# Designing a minibinder against an Asticcacaulis antitoxin domain protein

The target is an antitoxin Xre/MbcA/ParS toxin-binding domain-containing protein from unclassified Asticcacaulis.

Target sequence: MAHSAVLDQIKRASGGAAATPDFLHLVKIGFPVETLDSVAVEIAPAQSQFLDKIVPRASLARYKSRATNDGVRRLSQQTSERLFRVCSLWFMANDVFHNKDKAWRFLTTPNLMLAERKPWDVALDSEAGGRRVENILGRIQYGAAA

Starting binder: MSKKKKRKKFIKELEKAVDNAEESLVRFLTGPNPKFLKSPRVRNIVKAIAFFLRGFKAFLKKLKKEL

Here is the predicted structure of the unmutated complex.
Amino acid sequence: MAHSAVLDQIKRASGGAAATPDFLHLVKIGFPVETLDSVAVEIAPAQSQFLDKIVPRASLARYKSRATNDGVRRLSQQTSERLFRVCSLWFMANDVFHNKDKAWRFLTTPNLMLAERKPWDVALDSEAGGRRVENILGRIQYGAAA
Amino acid sequence: MSKKKKRKKFIKELEKAVDNAEESLVRFLTGPNPKFLKSPRVRNIVKAIAFFLRGFKAFLKKLKKEL
Repeated sequence: MAHSAVLDQIKRASGGAAATPDFLHLVKIGFPVETLDSVAVEIAPAQSQFLDKIVPRASLARYKSRATNDGVRRLSQQTSERLFRVCSLWFMANDVFHNKDKAWRFLTTPNLMLAERKPWDVALDSEAGGRRVENILGRIQYGAAA
Repeated sequence: MSKKKKRKKFIKELEKAVDNAEESLVRFLTGPNPKFLKSPRVRNIVKAIAFFLRGFKAFLKKLKKEL
């Protein structure tokens, strides 16, 4: 994943006692289910449709009821990676547009460069999709000459 | 080992991992100004990590209050 490659760079730059190995461990074991609420508050307060885009409601109910060895309800590694990826794109979109409403509109409006799909949906589908959305945002921020 | 003890052990291990990750991130941000911080991609990855670490700390604080 593009974000994983950057995390490896941060690890090397931090001198080996890395935020990245401990943070990657947190992703591998899965984020607490409550993390979904934190992300929803940051991106789109009280919007149930936002959570549905990241985790289908049936899967969310399963995560909230899932018994774990340690009693802490957690998302899968795959879902945690998707959550981290879309959150990273949210921060990037805000960096580009300097406006939460414009960033949200970009992420939720079908885009010709993405075969008329919403950038949000493309990024949720795959890491490669996330990289495509990042490239579009980069072109907006720095123009074609950049 | 009881479910309660397994939970406390996991919380302690998770707290240590979160604290270590946060410390390393702070050192990265306050150290020499590496060219990686000029990259928008790196900046936004760092923002995301910091956001999740803050969330983890708040969550752990809540769990510890329950016991």

All structures and binding effects here are computed predictions, and experiments might show otherwise.

## The first helix and the start of the second

What happens when the binder's Phe10, lying against the target's Ile29, Asp70, Val72 and Arg74, goes to Ala, and its non-contacting loop residue Lys35 goes to Leu? The pair is predicted to strengthen binding and becomes the current lead. Ala10 keeps only Val72, while the binder's Ser24 gains a hydrogen bond to the target's Asp22. Less bulk may let the first helix settle differently.

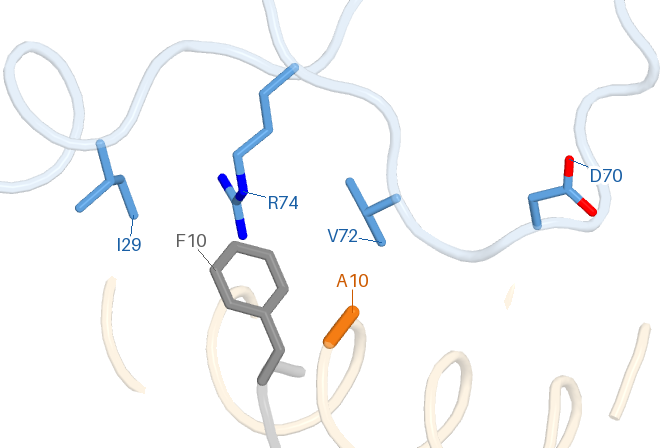
Phe10 to Ala, with the old side chain gray, the new one orange and the target's Ile29, Asp70, Val72 and Arg74 blue. In every panel, a dashed line is a polar contact in that particular model; the text goes by what most predictions agree on, which may be fewer bonds.

How about Pro40 to Ser and Asn44 to Gly in the second helix? The proline grazes the target's Asp95 and Gln141; the asparagine touches its Phe91 and Met92 and hydrogen-bonds to Asp95. This design comes out ahead in the prediction and takes the lead. Gly44 makes little contact, but Ser40 hydrogen-bonds to Asp95 and Gln141, as a proline side chain cannot, which may explain the gain.

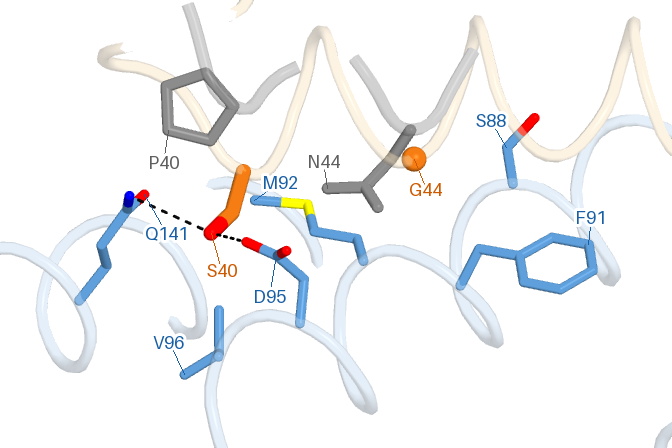
Pro40 to Ser and Asn44 to Gly near the target's Phe91, Met92, Asp95 and Gln141.

## The central face and its rim

Can the binder take Asn20 to Ile, beside the target's Asp22, with Ala48 to Tyr, against its Phe84, Cys87, Ser88 and Phe91? The result is a far poorer predicted binder, with no reliable placement. A tyrosine ring probably cannot fit alanine's niche.

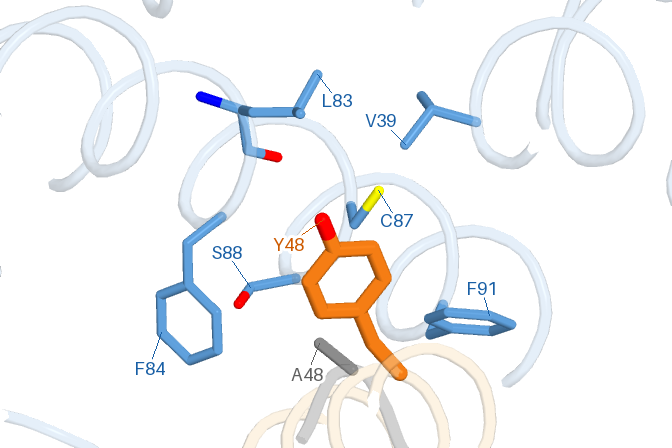
Ala48 to Tyr, overlaid on the lead's pose, among the target's Phe84, Cys87, Ser88 and Phe91.

What about Asn20 to Asp, again beside the target's Asp22, and Phe59 to Asp, where the ring meets its Pro32, Glu34 and Val72? Predicted binding weakens sharply, and the binder's position is uncertain. Both new acids would lie near target acids, so repulsion at either site is possible.

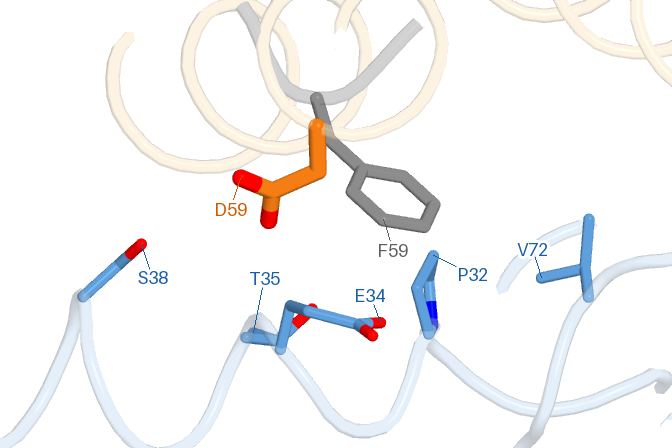
Phe59 to Asp, overlaid on the lead's pose, near the target's Pro32, Glu34 and Val72.

Suppose we combine Phe28 to Leu, Ala48 to Lys and Leu53 to Pro, at residues touching the target's Ala13, Phe84–Phe91 niche and Phe23, respectively? The design falls far behind in the prediction, without a dependable pose. Lysine could bury a charge, and proline could break the second helix.

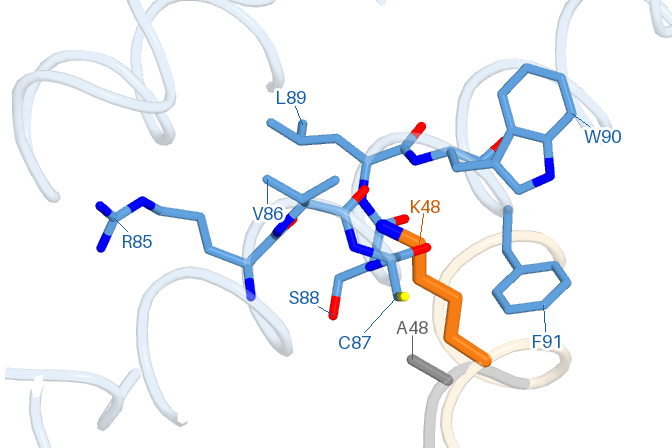
Ala48 to Lys, overlaid on the lead's pose, beside the target's Cys87, Ser88 and Phe91.

Where do Asn20 to Arg, Phe51 to Gly and Phe56 to Leu take us? Asn20 meets the target's Asp22; Phe51 its Ser38, Val39, Glu42, Cys87 and Phe91; and Phe56 its Leu26, Phe31 and Pro32. We expect a much weaker binder, and no trustworthy complex emerges. Glycine may both empty a nonpolar site and loosen the helix.

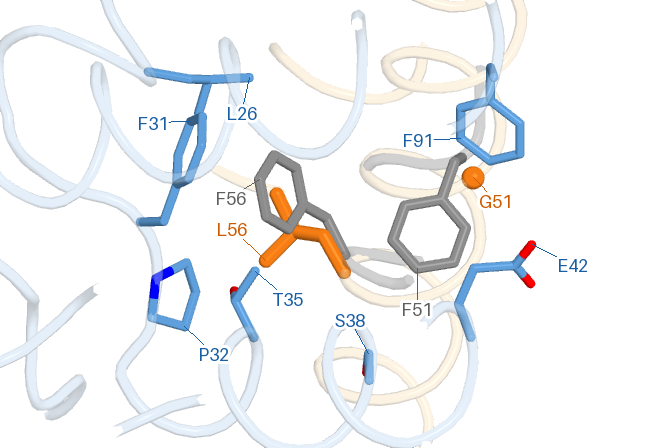
Phe51 to Gly and Phe56 to Leu, overlaid on the lead's pose, near the target's Phe31, Pro32, Ser38 and Phe91.

And Gly55 to Gln, which replaces a residue with no lasting contact, plus Phe56 to Ala, against the target's Leu26, Phe31 and Pro32? Together they are predicted to weaken binding greatly. The pose is too uncertain for contacts to explain why.

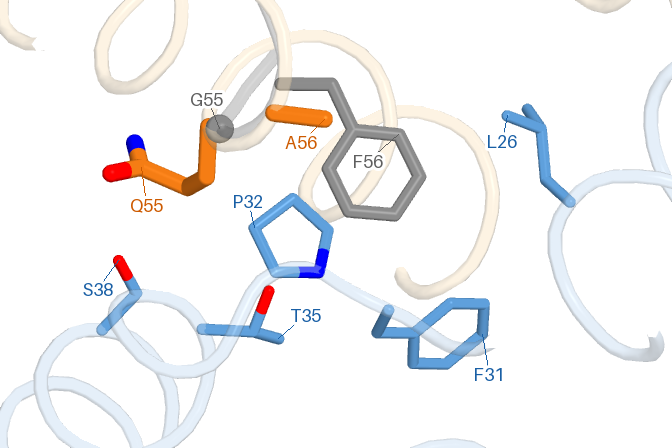
Gly55 to Gln and Phe56 to Ala, overlaid on the lead's pose, near the target's Leu26, Phe31, Pro32 and Ser38.

What follows from Ala48 to Val, in the niche by the target's Phe84 and Phe91, with Ser24 to Leu, where serine hydrogen-bonds to its Ala19 backbone? This is a much poorer predicted binder. Val48 keeps the same neighbors, while Leu24 loses the bond and reaches the target's Ile10, Lys11 and Ser14. Crowding or the lost bond could be responsible.

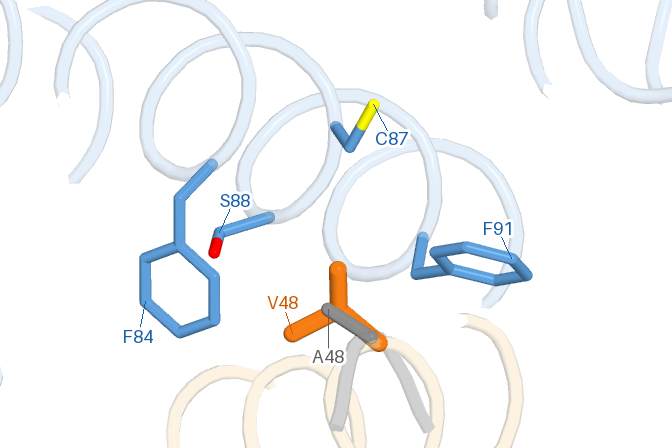
Ala48 to Val among the target's Phe84, Cys87, Ser88 and Phe91.

## Around the target's Phe23 and Phe84

How do Asn20 to His, Ile45 to Thr and Ile49 to Phe fare? Asn20 touches the target's Asp22, Ile45 its Val6, and Ile49 its Phe23 and Phe84. Predicted binding is essentially unchanged. His20 keeps Asp22, Thr45 meets Ile10 and Phe84, and Phe49 keeps only Phe23, apparently an even trade.

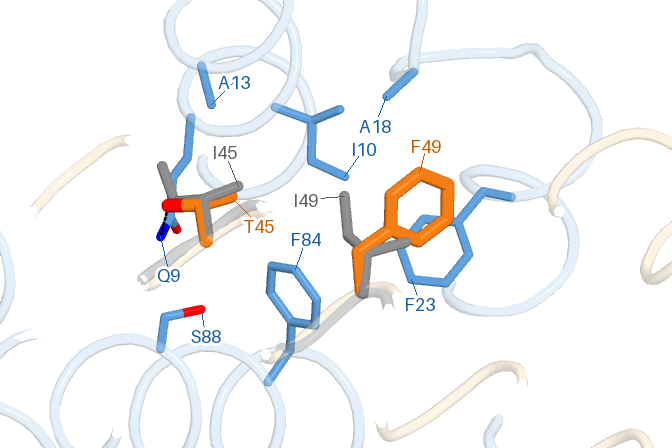
Ile45 to Thr and Ile49 to Phe near the target's Ile10, Phe23 and Phe84.

What if those same isoleucines change differently, Ile45 to Arg and Ile49 to Glu, along with Phe59 to Glu by the target's Pro32, Glu34 and Val72? This design is expected to be a stronger binder and becomes the current lead. Arg45 forms a salt bridge with the target's Glu134 and hydrogen-bonds to its Ala17 backbone, while Glu49 bonds to its Thr20 backbone. Both touch its Phe84, so these long side chains probably supply packing and polar anchoring together. Glu59 sits near the like-charged Glu34 and may just be tolerated.

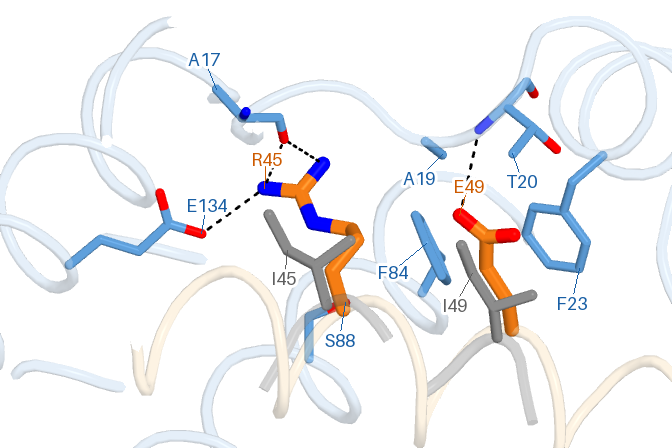
Ile45 to Arg and Ile49 to Glu near the target's Ala17, Thr20, Phe84 and Glu134.

## The far half of the second helix

What comes of Phe51 to Val, Phe56 to Val and Glu59 to Ala? Phe51 contacts the target's Ser38, Val39, Glu42 and Phe91; Phe56 its Leu26, Phe31 and Pro32; and Glu59 its Pro32 and Glu34. The prediction is about level. The valines retain much of the nonpolar contact, and the binder's Arg54 gains a salt bridge to the target's Glu42, perhaps offsetting the smaller side chains.

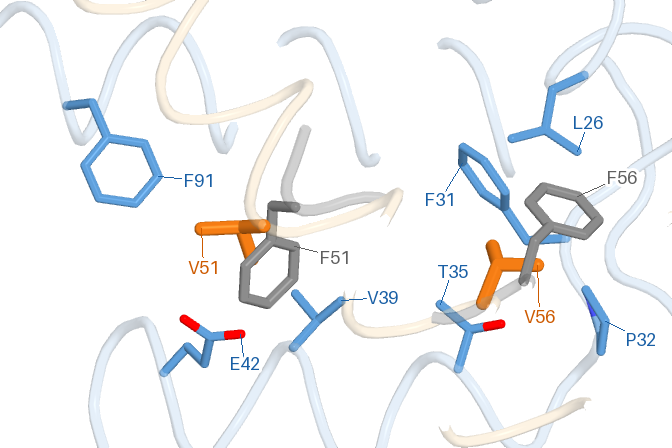
Phe51 to Val and Phe56 to Val near the target's Phe31, Pro32, Val39 and Phe91.

And Phe51 to Tyr, in that site by the target's Val39 and Phe91, with Val42 to Ile, which starts out of contact? The design comes out far behind in the prediction. The binder shifts, carrying Tyr51 to the target's Met92 and Asp95, while Ile42 still makes no steady contact. The original site may not accommodate a hydroxyl.

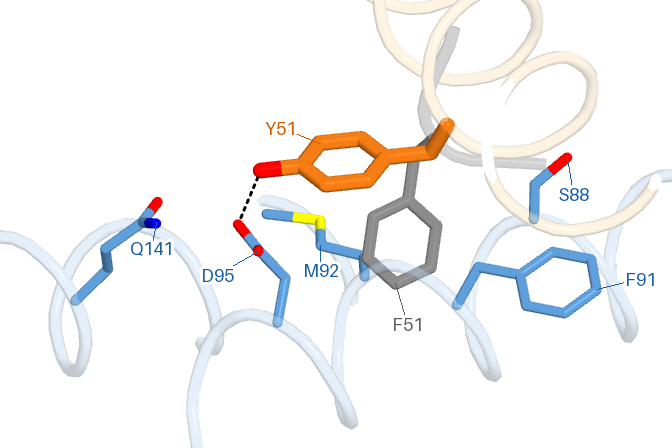
Phe51 to Tyr, with the earlier binder overlaid on the new pose, near the target's Phe91, Met92 and Asp95.

## The loop and the edges

What do Phe28 to Ala and Lys38 to Ala do, when Phe28 now lacks steady contact and Lys38 only brushes the target's Gln141 and Tyr142? Predicted binding hardly moves. Neither alanine engages the target, and there was probably little to lose.

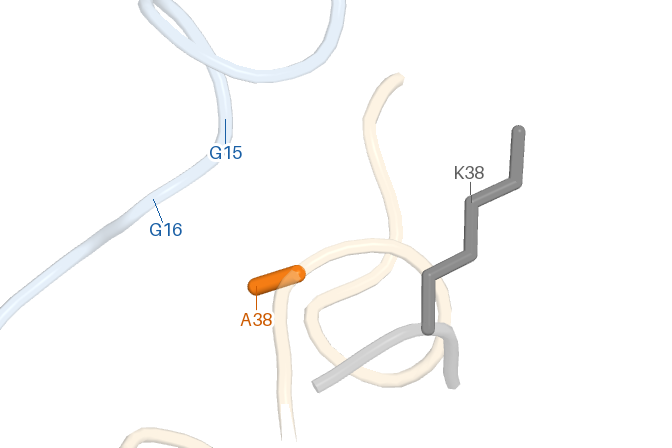
Lys38 to Ala, with the earlier binder overlaid on the new pose, alongside the target's Gly15 and Gly16.

What if Lys38 to Ala comes instead with Arg7 to Leu, where arginine lies against the target's Asp70? The design draws level in the prediction. Leu7 loses that contact, but the binder's Glu59 gains a salt bridge to the target's Arg74, possibly compensating.

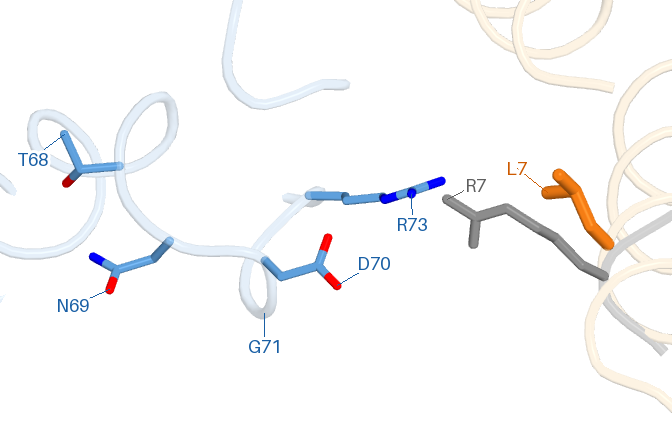
Arg7 to Leu near the target's Asn69, Asp70 and Gly71.

How does Gly55 to Gln, just brushing the target's Pro32, behave alongside Leu37 to Ala, a loop position without steady contact? It is about as good a predicted binder as the current lead. Gln55 touches the target's Thr35 and hydrogen-bonds to its Ser38, a bond perhaps too exposed to add much.

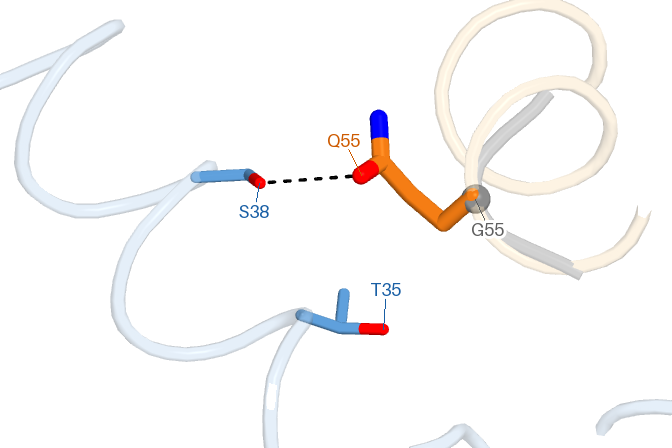
Gly55 to Gln beside the target's Thr35 and Ser38.

And Leu37 to Ala with Phe56 to Ser, at the target's Leu26, Phe31 and Pro32? Expected binding stays similar, although Ser56 keeps only Pro32. The ring seems dispensable in this lead, so the earlier loss with Gln55 and Ala56 may reflect that pairing or the older sequence.

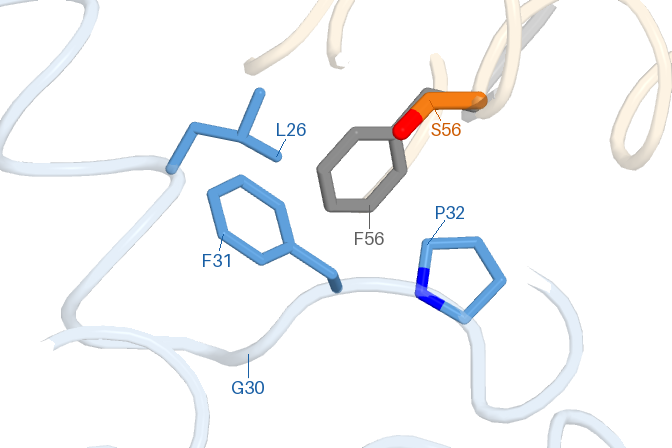
Phe56 to Ser near the target's Leu26, Phe31 and Pro32.

## Beside the target's Phe91 and Asp70

What about Ser40 to Tyr, Gly44 to Ser and Ala48 to Met? Ser40 hydrogen-bonds to the target's Asp95 and Gln141, Gly44 skims its Ser88, Phe91 and Met92, and Ala48 fills the niche by its Phe84. These substitutions are predicted to weaken binding substantially. Tyr40 bonds instead to the target's Glu134 and Gly138 backbones, Ser44 meets Phe91 and Met92, and Met48 stays in the niche. Added bulk may hold the helix away.

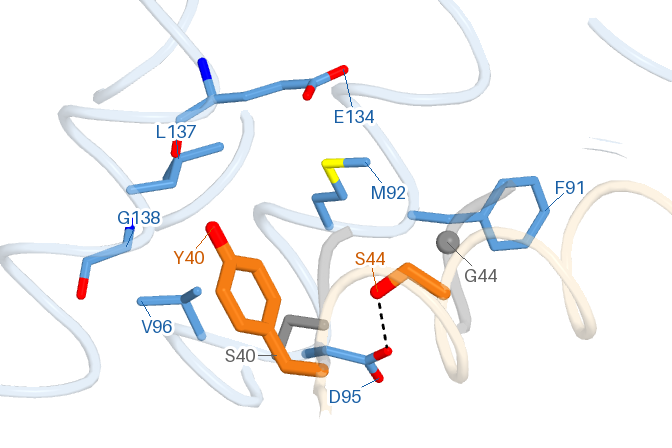
Ser40 to Tyr and Gly44 to Ser near the target's Phe91, Met92, Asp95, Glu134 and Gly138.

What happens when Arg7 to Leu, at the target's Asp70, joins Gly55 to Gln, near its Pro32? The prediction shows no clear difference. Leu7 scarcely reaches Asp70, and Gln55 again bonds to the target's Ser38. The binder's Glu59 and Lys62 pair with the target's Arg74 and Glu34, respectively, so edge contacts appear interchangeable.

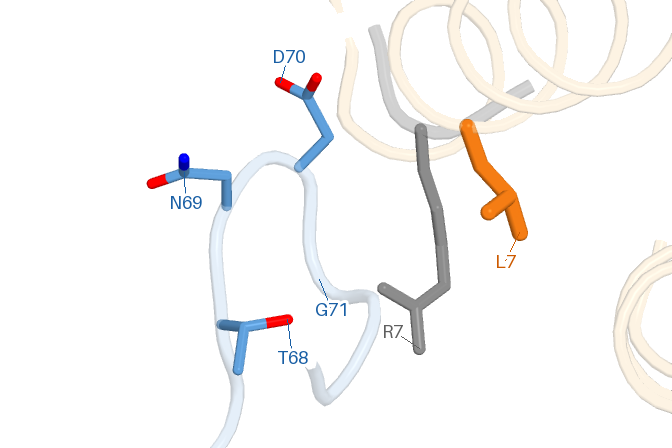
Arg7 to Leu near the target's Asn69, Asp70 and Gly71.

## What the target wants

The best design carries Phe10 to Ala, Lys35 to Leu, Pro40 to Ser, Asn44 to Gly, Ile45 to Arg, Ile49 to Glu and Phe59 to Glu. It is a far better predicted binder than the start, with a confidently modelled interface.

Final binder: MSKKKKRKKAIKELEKAVDNAEESLVRFLTGPNPLFLKSSRVRGRVKAEAFFLRGFKAELKKLKKEL

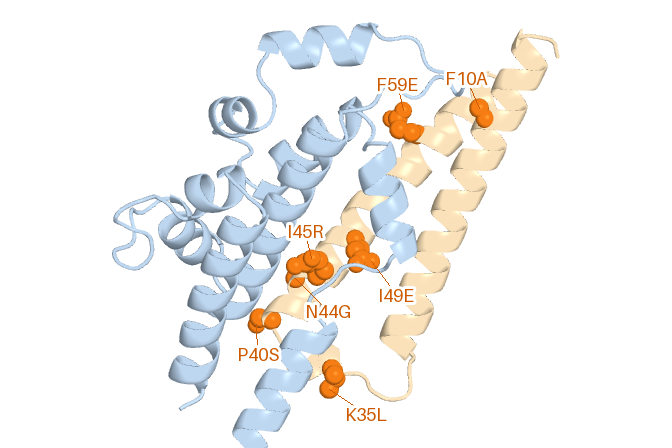
The final complex, with the target pale blue, the binder pale orange and side chains that differ from the start as orange spheres.

The predictions favor a second helix with a nonpolar center: Ala48 against the target's Phe84 and Phe91, Phe or Val at 51, and Phe52, never varied, among the target's Phe23, Phe31 and Phe84. Around it they favor polar anchors: Ser40 to the target's Asp95 and Gln141, Arg45 to its Glu134 and Ala17 backbone, and Glu49 to its Thr20 backbone. Small residues suit binder positions 10 and 44, while 7, 28, 37, 38, 55, 56 and 59 tolerate some change in the final background.

They disfavor designs with anything larger than alanine at 48, glycine or tyrosine at 51, or proline at 53. Because these substitutions always came with others, each is a caution rather than an isolated cause.